# Reading a nanobody interface, mutation by mutation

The target is a nucleotidyltransferase domain-containing protein from Atribacteria, possibly just one domain of it, and the binder is a 124-residue nanobody. Every structure and outcome here comes from prediction, and none was measured in a lab.

Target sequence: MTKTAKDLTQEELKKFKESYRQRIIQQDLNLKKRFDEAWRVAQEAAQVLYKNYQATKVQVFGSLLDRSRFHLWSDIDLAVWGIPDDIYLRAYGAMIDFHPHFKIDLINPYDCSPLLREIIQKEGVEIK

Starting nanobody: QVQLQESGGGLVQAGESLRLSCAASGGTYDVYLMGWFRQAPGKEREFVASINLPAGLTYAMDFVKGRFTISRDNSKNTLYLQMNSLKPEDTAVYYCAAGLTLRGITSRESYDYWGQGTQVTVSS

Predicted structure:
């Protein structure tokens, strides 16, 4: 029985497909763990905004509201109300440096695009 | 697929308490939102309360705030609704629901799975 150099055996092709499938499954498990951790980080960040920066309301929006849109480079998107103008940049800087593995994007709903404001208004989930 | 089974409904007198349970089974890995809705005769199904599973954050409508408490037992995959100080206007079929997203937590369209409902009747 003669085989050419270009032919993959059915066993070789099956092993390749199985290895690829296992990588996809593991990637999804890692994303789920990261998603759940991102929610814990968002809660911690909100407490700092309330306690240290006079925030009156904090909402999560964006990909943290939908696990299927969440990926490894996803930001934690927070909308914040009530921070006085003279300390807002300090709060913003504290959020940039808040966590080594998650980027927090702090948004002022009164100083963002109309499209983004509509998303926050319709979808935002308050953290208390 | 996720399956939801409510229990704990019944007939009670005004001012009494009742606890509803919702057992969740099947593919609950991707469930991130659970909640309770109710439907009185001749009315649309309305949101009562929900819990955000990653954060444990609860949300409840003003008409039940302070009287109803939503909670979850993670070890048993069971959602609870503790209903205190019941009123005749709380009479309804109560539905457990589960969602795959956290968008629009008060909208029935955001919940992908539903139980069959349990009747709660509050007499004066």
């Amino acid at each position: 029985m003669t085989k050419t150099a270009k032919d993959l055996t059915q066993e070789e092709l099956k092993k390749f497909k199985e290895s690829y499938r296992q990588r996809i499954i593991q990637q999804d498990l890692n994303l789920k763990k990261r998603f759940d951790e991102a929610w814990r980080v968002a809660q911690e960040a909100a407490q700092v905004l309330y306690k240290n920066y006079q925030a009156t309301k904090v909402q999560v929006f964006g990909s943290l509201l939908d696990r299927s849109r969440f990926h490894l480079w996803s930001d934690i998107d927070l909308a914040v109300w009530g921070i006085p103008d003279d300390i807002y940049l300090r709060a913003y800087g504290a959020m940039i440096d808040f966590h080594p593995h998650f980027k927090i994007d702090l948004i002022n709903p009164y100083d963002c695009s109309p499209l983004l404001r509509e998303i926050i208004q319709k979808e935002g989930v308050e953290i208390k | 697929q996720v399956q939801l089974q409510e229990s704990g409904g019944g007939l009670v007198q005004a001012g009494e308490s009742l606890r509803l349970s919702c057992a969740a089974s099947g593919g609950t890995y991707d469930v991130y939102l659970m909640g309770w809705f109710r439907q009185a005769p001749g009315k649309e199904r309305e949101f009562v309360a929900s819990i955000n599973l990653p954060a444990g954050l609860t949300y409840a409508m003003d008409f039940v705030k302070g009287r109803f408490t939503i909670s979850r037992d993670n070890s048993k995959n069971t959602l609870y609704l503790q209903m205190n100080s019941l009123k005749p206007e709380d009479t309804a079929v109560y539905y457990c629901a589960a969602g795959l997203t956290l968008r629009g937590i008060t909208s029935r369209e955001s919940y992908d799975y539903w139980g069959q409902g349990t009747q709660v009747t509050v007499s004066s």

Residues are numbered sequentially along each chain, without an antibody numbering scheme. All three binding loops reach the target. In CDR1, Tyr29 and Tyr32 meet a helical surface around target Lys32. In CDR2, Pro54 and Ala55 rest on target Trp39, while Leu57 and Tyr59 lie along the target's tail, from Val125 to Ile127. In CDR3, Leu102 makes a backbone-to-backbone hydrogen bond with target Leu65, and Arg103 forms a salt bridge with target Asp66.

Each variant is built on and compared with the template, the best design so far. Mutations are always in the nanobody.

## 1. Tyr32 to Gly

Tyr32 in CDR1 hydrogen-bonds to target Lys32 and packs against target Phe35 and Arg67. With glycine there, predicted affinity falls sharply, and the starting design remains the template.

No reliable binding mode emerges. Glycine removes both the ring and its hydroxyl, so either loss could be responsible.

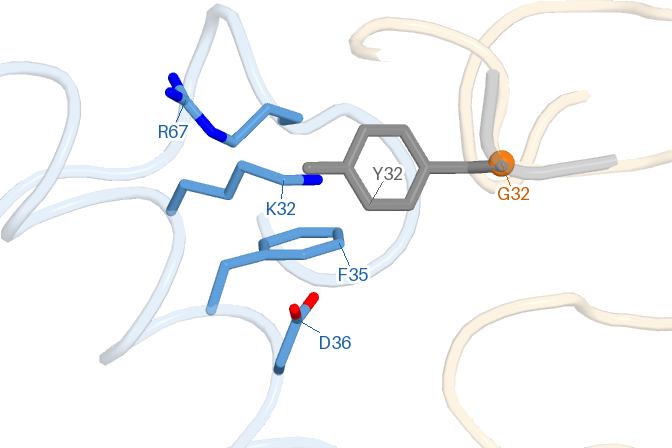
Tyr32 to Gly laid onto the template's pose, with the old side chain in gray, the new residue in orange, and target Lys32, Phe35, Asp36 and Arg67 in blue. Dashes in these pictures mark polar contacts in a single prediction; the discussion ignores those that don't recur across predictions.

## 2. Ala55 to Val

Ala55 in CDR2 touches only target Trp39. Valine is expected to help, and this variant becomes the template.

Val55 keeps that contact and also reaches target Arg40 and Gln43, although the nanobody's Thr101 eases away from target Asp66. The two extra methyl groups probably cover helix surface that alanine is too short to reach.

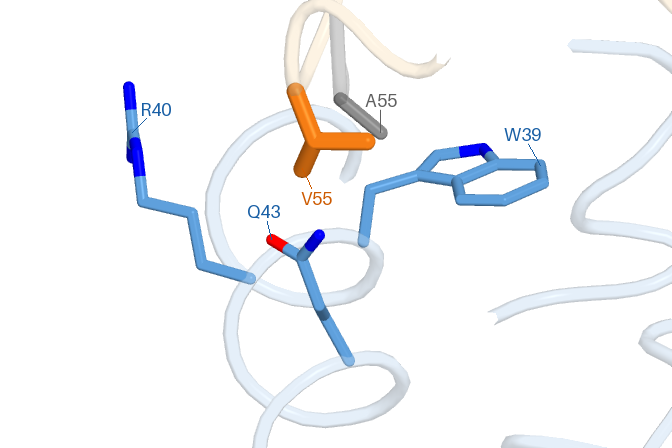
Ala55 to Val, beside target Trp39, Arg40 and Gln43.

## 3. Asn52 to Val, Thr101 to His, Arg103 to Asn

Asn52 in CDR2 grazes target Trp39. In CDR3, Thr101 brushes target Leu65 and Asp66, while Arg103 pairs with target Asp66 and packs against Glu123, close to the like-charged Arg69. Together the mutations are expected to hurt, so the template stays.

Val52 packs against target Trp39, His101 against Asp66 and Asn103 against Glu123, but the salt bridge is gone. Losing it may outweigh the added packing, though the three effects cannot be separated.

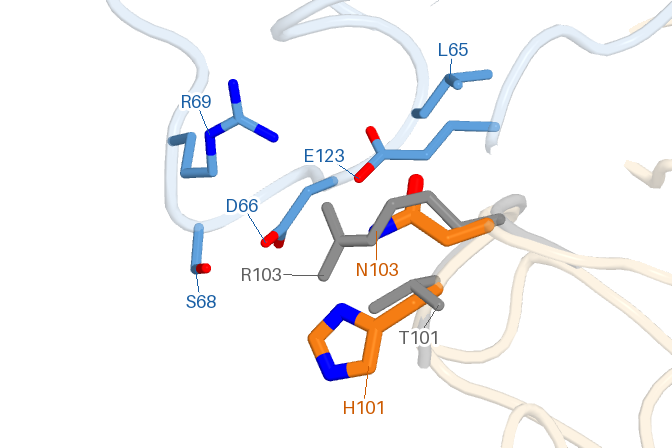
Arg103 to Asn and Thr101 to His, with target Leu65, Asp66, Arg69 and Glu123.

## 4. Pro54 to Ala, Tyr59 to Gly, Thr101 to Ala

Pro54 rests on target Trp39, Tyr59 packs against target Val125 and hydrogen-bonds to the Glu126 backbone, and Thr101 lightly touches target Leu65 and Asp66. Predicted affinity falls steeply, and none of the mutations is kept.

The complex cannot be modelled with confidence. Trimming side chains at three separate patches plausibly removes too much support at once.

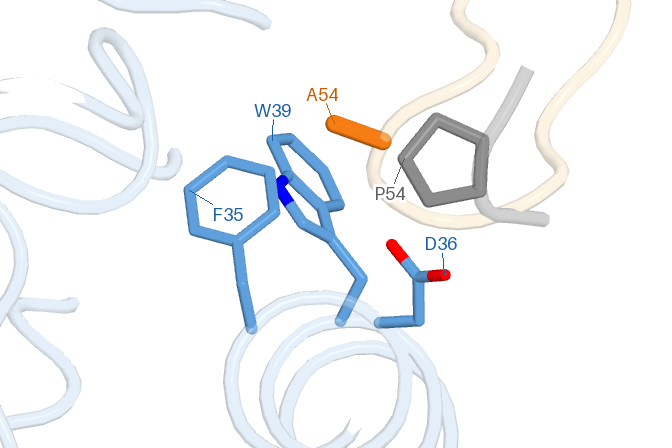
Pro54 to Ala laid onto the template's pose, near target Phe35, Asp36 and Trp39.

## 5. Tyr32 to Phe

In the current template, Tyr32 hydrogen-bonds to target Lys32 and Arg67 while packing against Phe35 and Arg67. Phenylalanine is expected to hurt badly, leaving the template unchanged.

The predicted placement becomes uncertain. Since only the hydroxyl is removed, its hydrogen bonds appear essential: a ring alone is not enough among these charged neighbors.

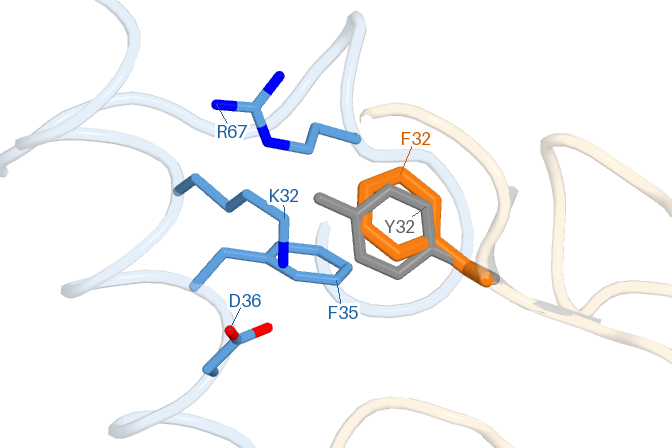
Tyr32 to Phe, among target Lys32, Phe35, Asp36 and Arg67.

## 6. Tyr32 to Lys

This variant puts a flexible, charged side chain where tyrosine contacts target Lys32, Phe35 and Arg67. Predicted affinity falls a long way, and the template keeps its tyrosine.

There is no dependable structure to inspect. Lysine lacks the ring, and its positive charge would probably be unwelcome beside the target's lysine and arginine.

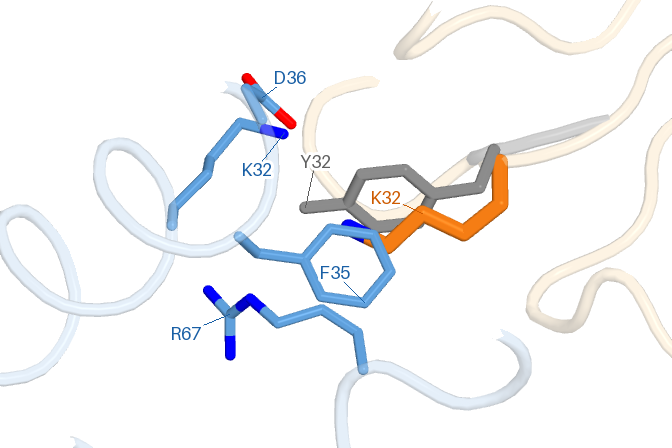
Tyr32 to Lys laid onto the template's pose, with target Lys32, Phe35, Asp36 and Arg67.

## 7. Asn52 to Leu, Leu102 to Ile, Gly104 to Arg

Asn52 skims target Trp39, and Gly104 in CDR3 skims target Glu123. Leu102 packs against target Trp39 and Leu65, sharing a backbone hydrogen bond with the latter. Predicted affinity rises, and all three mutations enter the template.

Leu52 now packs against target Trp39. Ile102 retains leucine's contacts and adds target Phe35 and Val125, while Arg104 only brushes target Lys122, Glu123 and Val125. Elsewhere, the nanobody's Tyr32 switches a hydrogen bond from target Arg67 to Asp36, Thr101 settles back onto target Asp66, and Tyr59 stops packing against target Val125.

Fuller coverage of the hydrophobic patch around target Trp39 is a likely explanation, but no single mutation can take the credit.

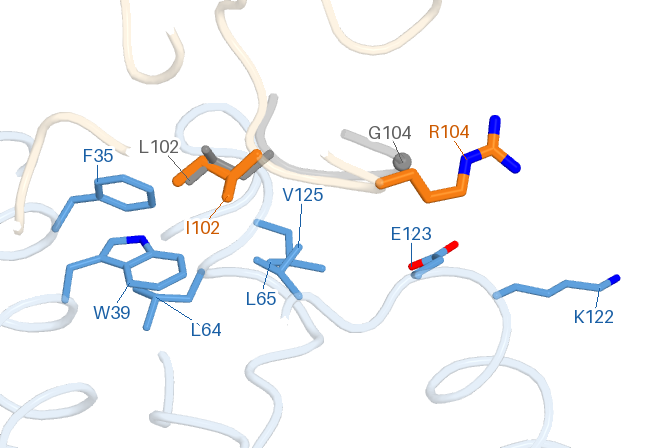
Leu102 to Ile and Gly104 to Arg, with target Phe35, Trp39, Leu65, Lys122, Glu123 and Val125.

## 8. Tyr32 to Pro

Tyr32 now hydrogen-bonds to target Lys32 and Asp36 and still packs against Phe35 and Arg67. Proline is expected to hurt severely and is not adopted.

Pro32 holds on to target Phe35 alone. The nanobody's Tyr29 also loses its contacts with target Leu29 and Lys32, and a new salt bridge from Asp30 to target Lys32 does not compensate. Proline probably reshapes CDR1 as well as removing tyrosine's hydrogen bonds.

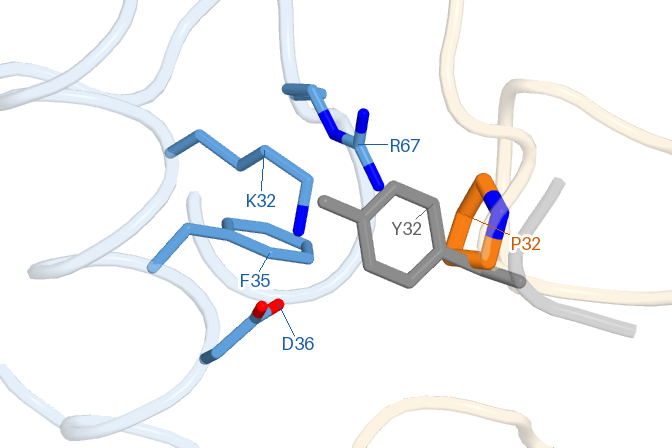
Tyr32 to Pro, next to target Lys32, Phe35, Asp36 and Arg67.

## 9. Leu52 to Val, Leu57 to Val, Arg104 to Lys

Leu52 packs against target Trp39 and Leu57 against target Ile127, while Arg104 lightly touches target Lys122, Glu123 and Val125. With all three shortened, predicted affinity falls, and the template holds.

Val52 still meets target Trp39, Lys104 remains peripheral, and Tyr59 regains target Val125. Val57, however, loses target Ile127 and merely grazes Gln43. That shorter reach is a plausible cause, though it is not tested alone.

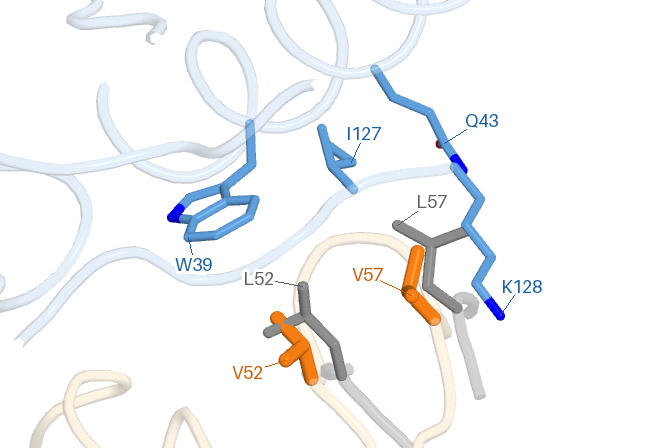
Leu57 to Val and Leu52 to Val, with target Trp39, Gln43, Ile127 and Lys128.

## 10. Tyr59 to Asn

Tyr59 in CDR2 hydrogen-bonds to the backbone of target Glu126. Asparagine is expected to hurt a great deal, so the tyrosine stays.

Asn59 loses that bond and makes only a glancing contact with target Lys128. Its amide can form hydrogen bonds, but seems too short to reach the same partner.

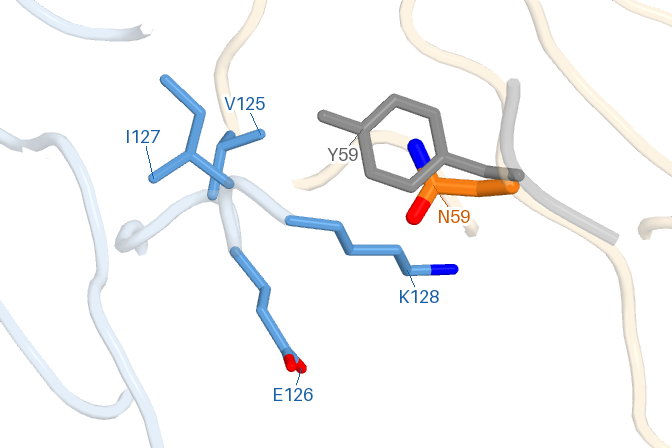
Tyr59 to Asn, alongside target Val125, Glu126, Ile127 and Lys128.

## 11. Leu57 to Gln

Leu57 in CDR2 makes a nonpolar contact with target Ile127. On switching to glutamine, predicted affinity rises, giving a new template.

Gln57 packs against target Ile127 and Lys128 and hydrogen-bonds to the backbone of Glu126 and Lys128. The nanobody's Tyr59 returns to target Val125, and its framework Lys65 no longer sits near the like-charged target Lys128. Glutamine probably suits the tail because it is long enough to pack there and ends in an amide that can pair with exposed backbone.

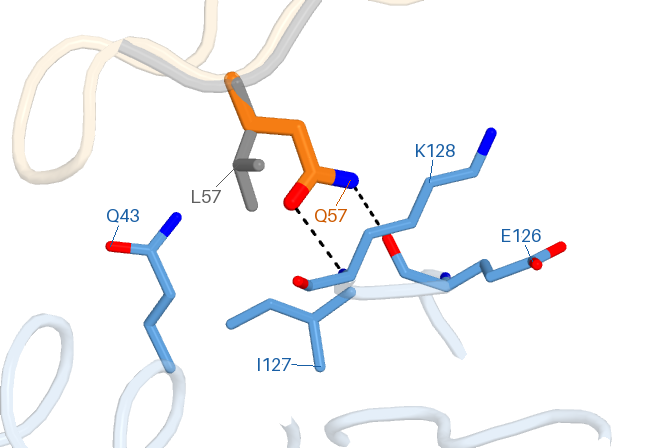
Leu57 to Gln, with target Gln43, Glu126, Ile127 and Lys128.

## 12. Ile105 to Arg

Ile105 in CDR3 packs against target Val125. Arginine is expected to hurt greatly, and the template is retained.

Arg105 only skims target Glu126 and forms no salt bridge. The nanobody's Tyr59 loses its hold on target Val125 and Glu126, and Tyr32 loses its bond to target Asp36. A long, charged side chain apparently disrupts a nonpolar contact that supports the wider interface.

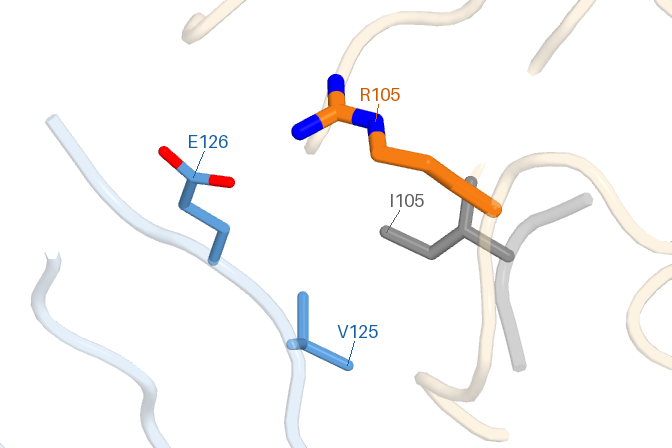
Ile105 to Arg, near target Val125 and Glu126.

## 13. Leu52 to Pro

Leu52 lies against the ring of target Trp39. With proline, predicted affinity falls heavily, so leucine remains in the template.

The nanobody has no well-defined placement. Proline restricts the backbone and lacks an amide hydrogen, so it may distort the part of CDR2 that faces the tryptophan.

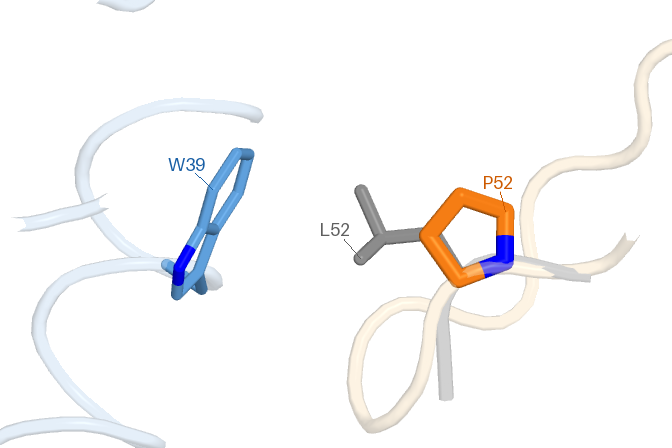
Leu52 to Pro laid onto the template's pose, beside target Trp39.

## 14. Asp30 to Ala, Pro54 to Arg, Thr101 to Ala

Asp30 in CDR1 now forms a salt bridge with target Arg67, Pro54 rests on target Trp39, and Thr101 packs against target Asp66. The combination is expected to hurt substantially and is dropped.

No trustworthy complex is predicted. Removing the salt bridge, trimming threonine and replacing a compact proline with a bulky arginine could each contribute.

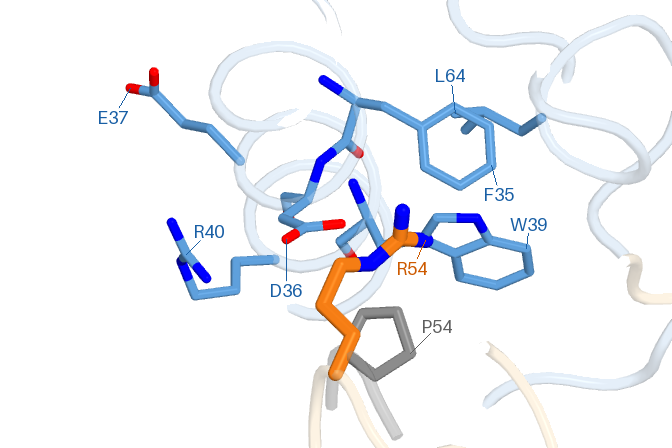
Pro54 to Arg laid onto the template's pose, with target Phe35, Asp36, Trp39 and Arg40.

## 15. Tyr59 to Leu

Tyr59 both packs against target Val125 and hydrogen-bonds to the Glu126 backbone. Leucine makes predicted affinity fall sharply, and the template stands.

Leu59 has no consistent contact with the target. As with asparagine, the result suggests that this position needs tyrosine's reach and polar tip together.

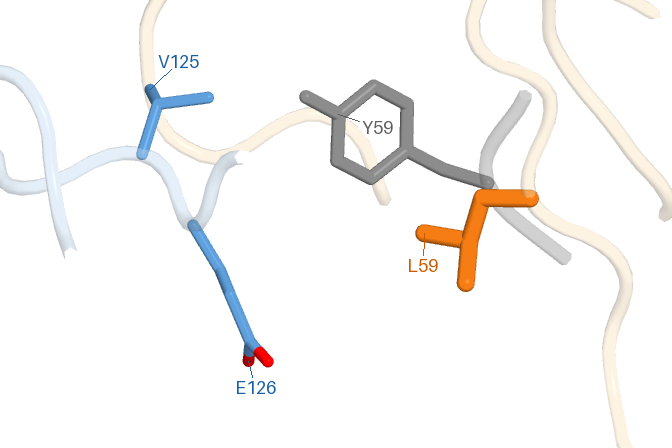
Tyr59 to Leu, facing target Val125 and Glu126.

## The final design

The best design is variant 11, which carries Asn52 to Leu, Ala55 to Val, Leu57 to Gln, Leu102 to Ile and Gly104 to Arg. Its interface is confidently modelled, and its predicted affinity is far above that of the starting design.

Final nanobody: QVQLQESGGGLVQAGESLRLSCAASGGTYDVYLMGWFRQAPGKEREFVASILLPVGQTYAMDFVKGRFTISRDNSKNTLYLQMNSLKPEDTAVYYCAAGLTIRRITSRESYDYWGQGTQVTVSS

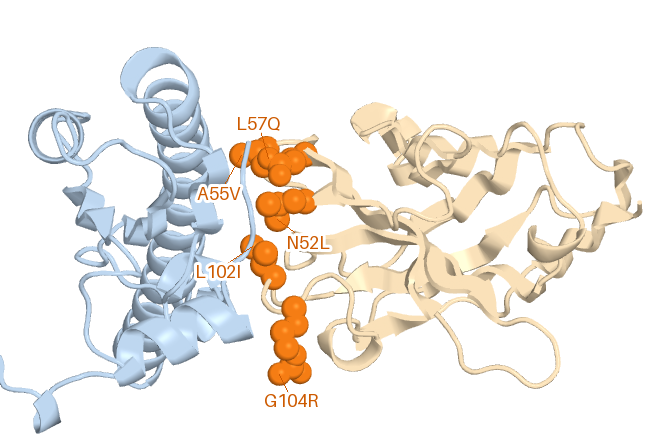
The whole final complex, with the target in pale blue, the nanobody in pale orange and the side chains that differ from the start as orange spheres.

## What this target wants

The predictions favor tyrosine at nanobody positions 32 and 59. Tyr32 combines ring packing with hydrogen bonds to target Lys32 and Asp36, and even phenylalanine cannot replace it. Tyr59 reaches the backbone of the target's tail, where glutamine at position 57 adds further hydrogen bonds.

Around target Trp39, they favor nonpolar side chains: Leu52, Pro54, Val55 and Ile102, though only Val55's benefit is shown in isolation. Ile105 supplies a similar contact with target Val125. The nanobody's Asp30 and Arg103 complement target Arg67 and Asp66, but the evidence for these salt bridges comes from combined mutations.

The predictions argue against replacing either tyrosine, putting proline at position 52 or arginine at 105, and trimming several contact residues at once.